# A Nanobody Against an Acidic Patch and Its Neighbouring Strand

A glutamate projects from a strand of the target, an FeGP cofactor biosynthesis family protein from Methanobrevibacter sp. An aspartate precedes it, and a nearby strand offers hydrophobic side chains and backbone hydrogen-bonding groups.

Target sequence: MYENIQLKHTLNDIVNLAEGNTIALHGGRFISWVIASKLDKHVDEIIISDVDKWVLDNAVENLQGALDATIIGEVDDKKAASDADFSIASSTMIPIKENILKKVPNALTIV

Starting nanobody: DVQLQASGGGSVQAGGSLRLSCVASQNIAIFSSLGWYRQVPGSQRERVALILKGKIKYAGSVEGRFTISRDNAKNSIYLQMNNLKPEDSAVYYCRAAYSRIYWGQGTQVTVSS

All structures here are modelled, so every effect on binding is a prediction rather than a measurement. Numbering is sequential along each chain and follows no antibody scheme.

At the start, that glutamate, E45, forms a salt bridge with the binder's R95 and a hydrogen bond with its S33. The target's D44 pairs with the binder's R47 and K57, while the binder's CDR3 loop meets the target strand running from T70 to G73.

## CDR3 and the target strands

Round 1 makes Y98→H and S99→T in CDR3, and predicted affinity improves. The binder's Y98 rested against the target's Q64, whereas H98 only grazes the target's T70, I71 and I72. Threonine keeps serine's backbone hydrogen bond to the target's G73. Elsewhere, the binder's I101 gains contact with the target's I47, and its W103 packs against and hydrogen-bonds to the target's D83. A resettled loop may explain the gain, though neither mutation can be credited alone. Both are carried forward.

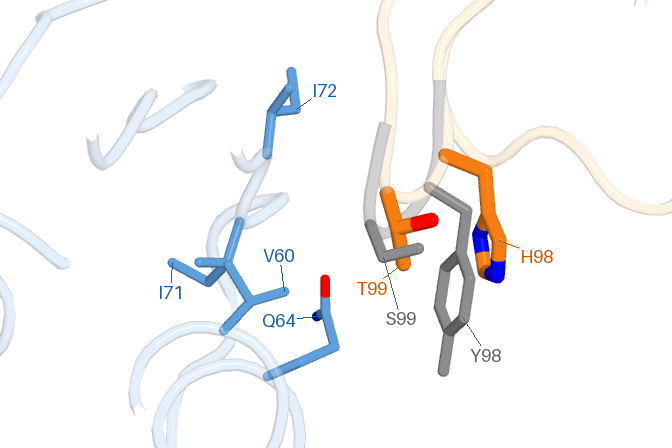
Y98→H and S99→T, with old side chains in gray, new ones in orange, and the target's V60, Q64, I71 and I72 in blue. Each close-up shows one of several predicted models, with close polar atoms joined by dashes; only those that persist from model to model count as bonds in the text.

In round 2, the T99→G variant is predicted to bind about as well as the best design so far. Glycine keeps the backbone bond to the target's G73 and adds another to I71, and other binder residues gain contacts with the target's T70 and Q64. However, the contacts that the binder's I101 and W103 gained in round 1 disappear. Gains and losses may cancel, and T99 stays.

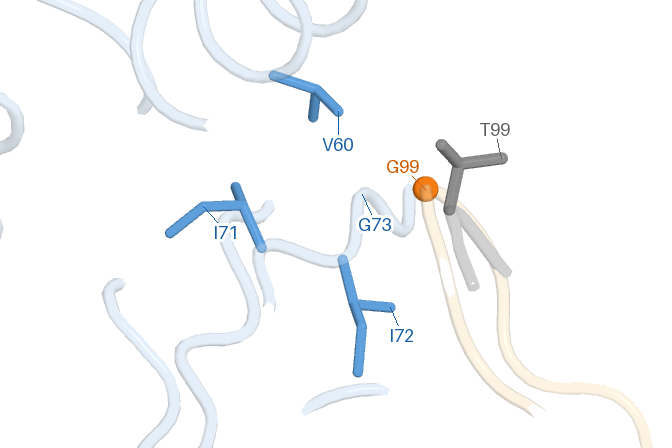
T99→G beside the target's V60, I71, I72 and G73.

Round 3 modifies CDR3 through R95→N, and predicted affinity falls steeply. Arginine formed a salt bridge with the target's E45, and the variant has no reliable bound arrangement. Asparagine, short and neutral, probably cannot replace that pairing. R95 is retained.

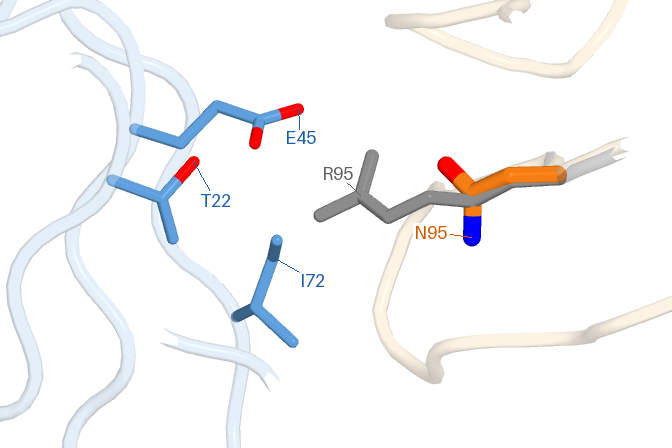
R95→N laid onto the earlier design's pose, with the target's T22, E45 and I72.

The T99→R variant of round 4 looks neither better nor worse in the model than the best design so far. Arginine keeps the backbone bond to the target's G73, adds one to I71 and leans on the target's V60. These extra contacts bring no clear benefit, perhaps because this position works mainly through its backbone. T99 stays.

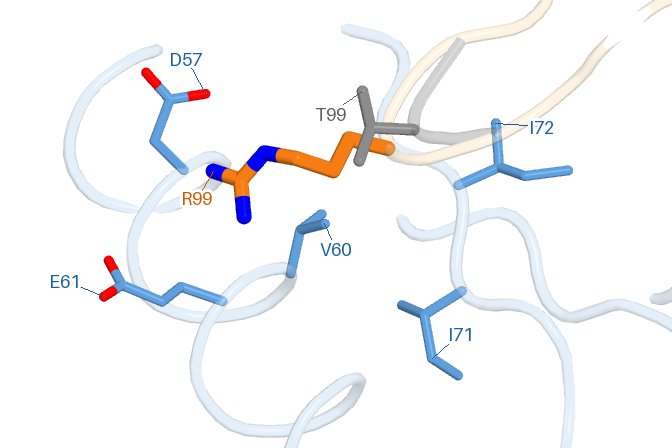
T99→R among the target's D57, V60, E61, I71 and I72.

## CDR1 and CDR3 around the glutamate

Round 5 changes the binder by S33→F in CDR1 and R95→K. What follows is a large predicted loss of binding, and both are discarded. The original residues each engaged the target's E45, and the variant cannot be placed with confidence. Phenylalanine lacks serine's hydroxyl, while lysine keeps the charge but lacks arginine's reach and flat hydrogen-bonding group. Either change could be responsible.

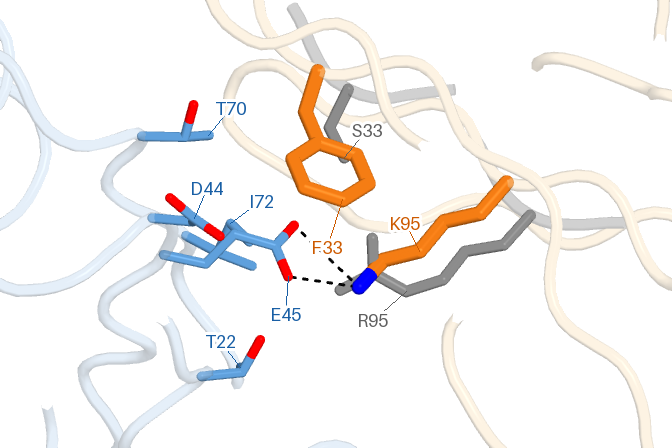
S33→F and R95→K with the target's T22, D44, E45, T70 and I72.

For the A97→V variant of round 6, the interface is predicted to bind much as before. In CDR3, alanine only brushed the target's E45 and I72, whereas valine packs against I72. Meanwhile the binder's I101 loses the target's I47, and its W103 loses D83, which may offset the closer fit. A97 stays.

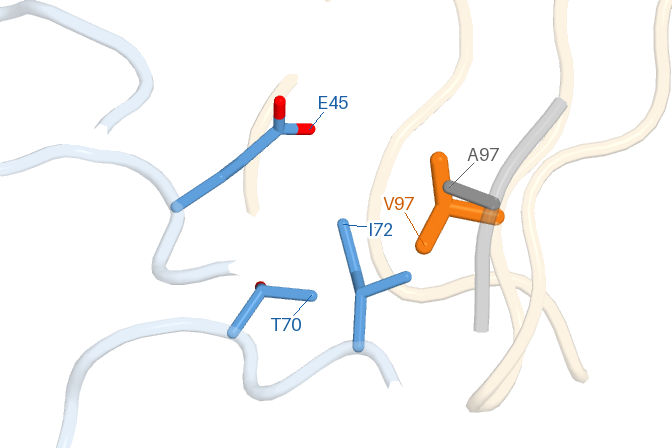
A97→V facing the target's E45, T70 and I72.

Round 7 combines S33→R with T99→H, and predicted affinity is severely compromised. The old residues hydrogen-bonded to the target's E45 and G73, respectively, and no trustworthy complex emerges for the variant. Arginine might seem a natural partner for the glutamate, but it could crowd the binder's R95, which is already paired there. Histidine's share is unknown, and neither is kept.

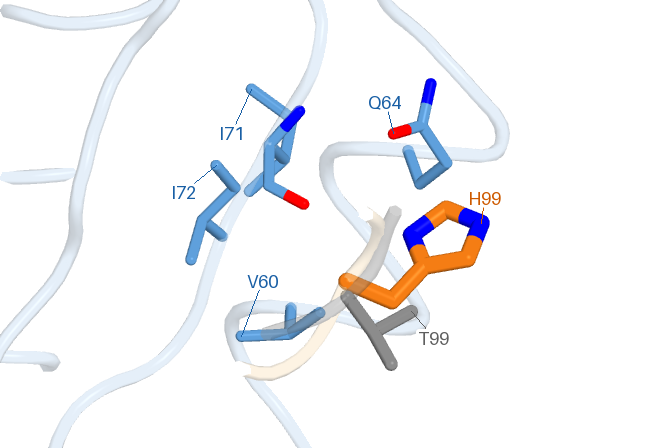
T99→H near the target's V60, Q64, I71 and I72.

With S32→W in CDR1 and A97→Y, the round 8 variant is predicted to be a far worse binder than the best design so far. Serine hydrogen-bonded to the target's T70, and alanine lay lightly against its E45 and I72. The variant finds no convincing position, plausibly because one or both aromatic rings are too large. Both are dropped.

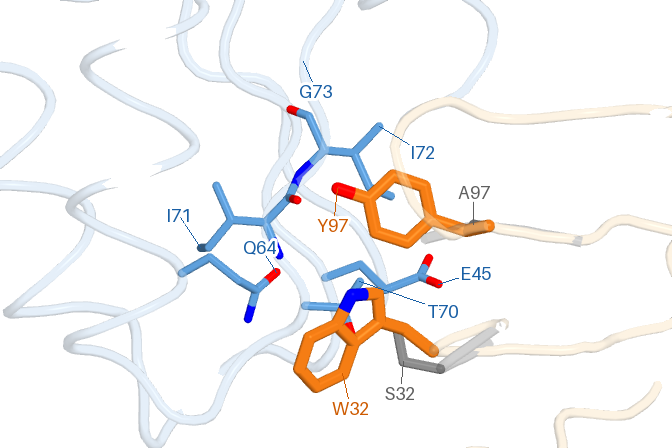
S32→W and A97→Y laid onto the earlier pose, with the target's E45, Q64 and T70 to G73.

Round 9 introduces S33→L and H98→Y, and computed affinity drops sharply. Serine's bond to the target's E45 and histidine's glancing contact with the strand give way to an uncertain pose. The starting design accommodated Y98, so suspicion falls on leucine, whose side chain cannot hydrogen-bond, though it is not tested alone. Neither is kept.

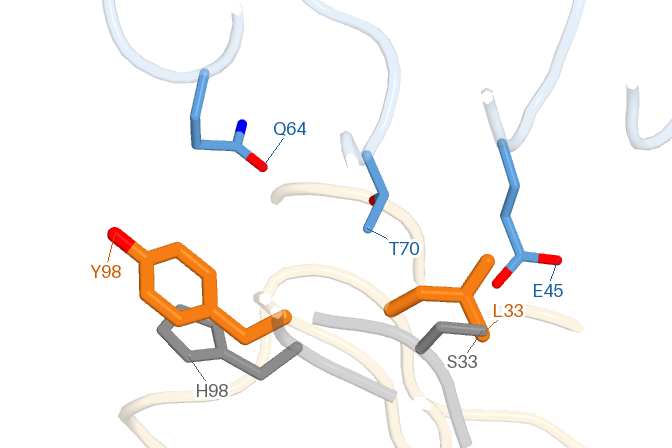
S33→L and H98→Y with the target's E45, Q64 and T70.

## Salt bridges at the acidic patch

The variant of round 10, with K57→E in CDR2 and T99→I, looks far weaker in the model than the best design so far. Lysine lay against the target's D44 in a salt bridge, and threonine's backbone bonded to the target's G73. The new contacts cannot be assigned reliably. Repulsion between glutamate and aspartate is a likely cause, although isoleucine may contribute. Both are set aside.

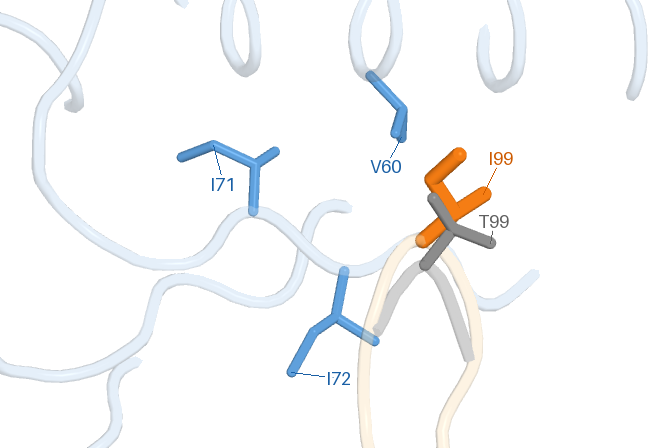
T99→I beside the target's V60, I71 and I72.

In round 11 the binder is changed by R95→S, and predicted binding is greatly impaired. The salt bridge to the target's E45 is removed, and no dependable pose remains. Like asparagine, serine presumably lacks the necessary charge and length. R95 stays.

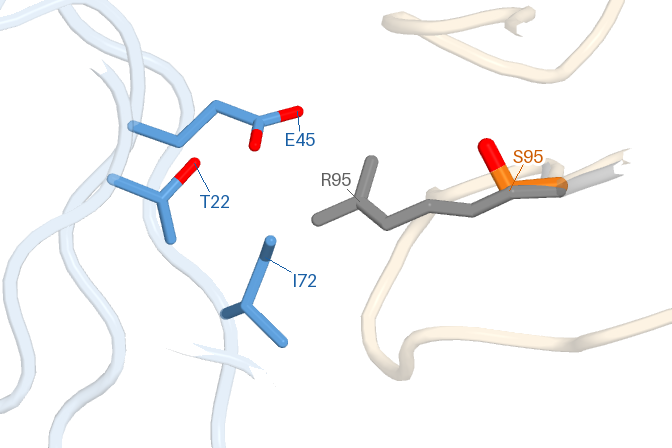
R95→S laid onto the earlier pose, with the target's T22, E45 and I72.

For round 12's variant, R95→I with A97→D, the interface is expected to bind far worse, and its geometry is unresolved. Isoleucine cannot replace the salt bridge to the target's E45, while aspartate puts negative charge where alanine skimmed the target's E45 and I72. Either could be costly, and neither is kept.

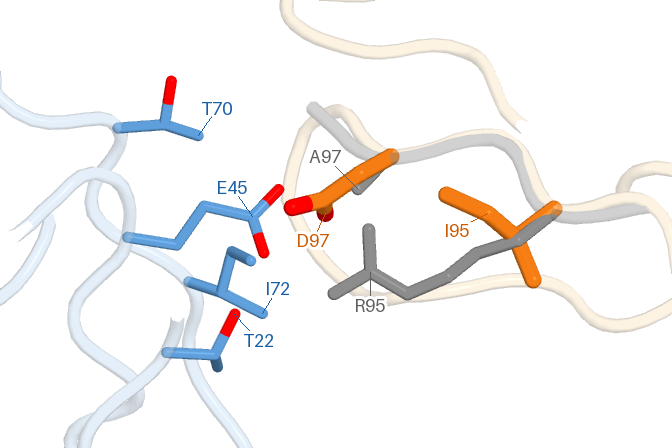
R95→I and A97→D laid onto the earlier pose, with the target's T22, E45, T70 and I72.

## The end of CDR3

Round 13 makes I101→Y, and predicted affinity is heavily compromised. Isoleucine nestled against the target's I47, I72 and D83, whereas the variant has no credible placement. The long, rigid ring with its polar tip probably fits this space poorly, and it is rejected.

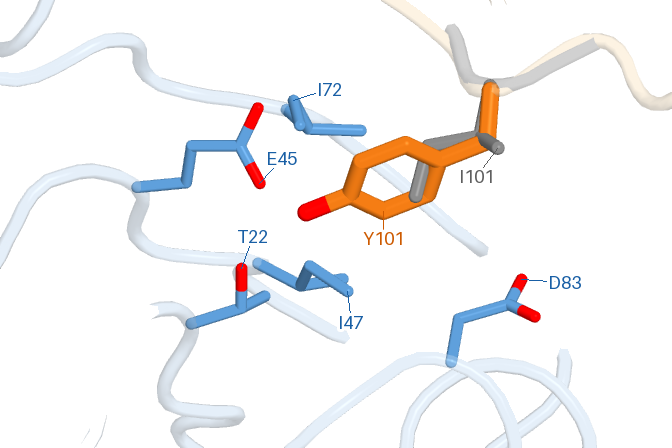
I101→Y laid onto the earlier pose, with the target's T22, E45, I47, I72 and D83.

In round 14, the I101→L variant is predicted to bind the target better than the best design so far. Leucine keeps contact with the target's I72 and D83 but gives up I47, so the contacts alone do not explain the gain. Moving the branch point away from the backbone may let a side chain of the same size sit more comfortably. L101 is carried forward.

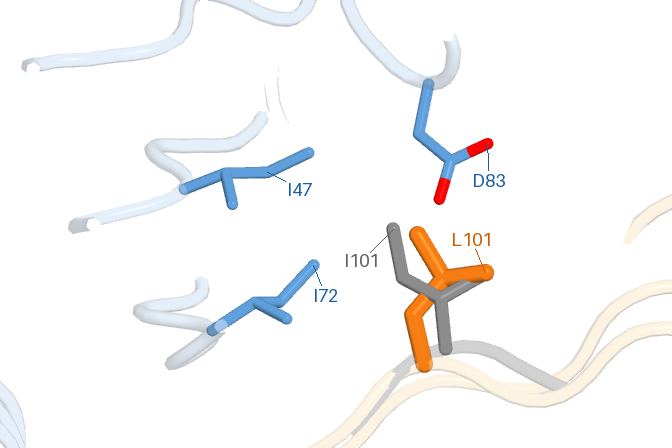
I101→L against the target's I47, I72 and D83.

Round 15 modifies the binder through A97→Y and L101→R, and modelled affinity falls a long way. Both old residues packed against the target's I72, with leucine also meeting D83, and the variant cannot be positioned reliably. Arginine could in principle pair with that aspartate, but added bulk or charge around the isoleucine probably outweighs any attraction. Both are discarded.

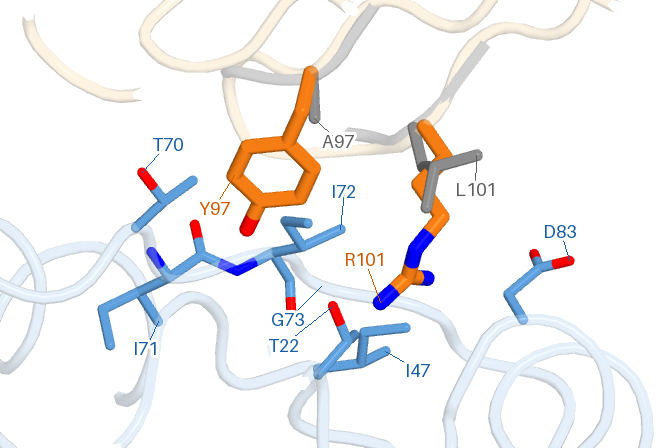
A97→Y and L101→R laid onto the earlier pose, with the target's I47, T70 to G73, and D83.

## CDR2 and the strand edge

The variant of round 16, carrying K57→R and T99→G, looks like a better binder in the model than the best design so far. Arginine preserves lysine's packing and salt bridge with the target's D44. Glycine loses threonine's contact with the target's V60 but keeps the backbone bond to G73. The binder's S32 now packs against the target's T70 and exchanges its earlier hydrogen bond there for a backbone one, while the binder's L52 reaches the target's E45.

T99→G alone made little difference in round 2, which hints at a role for arginine, but that design still had I101, so the credit remains unassigned. Both mutations are kept.

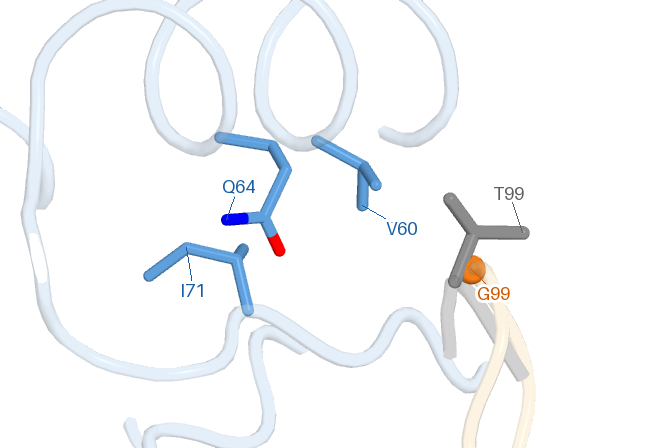
T99→G with the target's V60, Q64 and I71.

## The whole interface

The best design overall carries K57→R, Y98→H, S99→G and I101→L. It is predicted to bind far better than the start, with moderate confidence in the modelled interface.

Final sequence: DVQLQASGGGSVQAGGSLRLSCVASQNIAIFSSLGWYRQVPGSQRERVALILKGKIRYAGSVEGRFTISRDNAKNSIYLQMNNLKPEDSAVYYCRAAHGRLYWGQGTQVTVSS

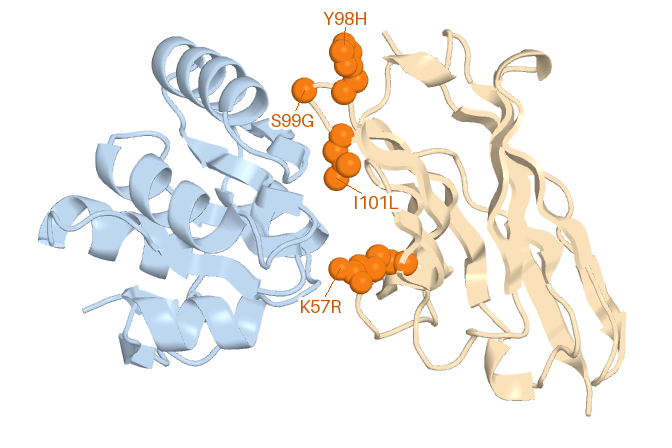
The final complex, with the target pale blue, the binder pale orange, and side chains that differ from the start as orange spheres.

The predictions favor positive charge around the target's acidic patch. Its E45 takes the binder's R95 and the small hydroxyl side chain of S33, while its D44 pairs with the binder's R47, K55 and R57. The binder's R100 adds an untested salt bridge to the target's D57, though it lies near the like charge of the target's K53.

Against the target's I72, the models prefer compact aliphatic side chains: alanine or valine at binder position 97, and leucine at 101. Binder position 99 supplies a backbone bond to the target's G73 and accepts glycine, threonine or arginine.

The clearest changes to avoid are replacing the binder's R95 and placing tyrosine at 101. On the weaker evidence of paired mutations, the predictions also disfavor large side chains at binder positions 32, 33 and 97, acidic ones at 57 and 97, and arginine at 101.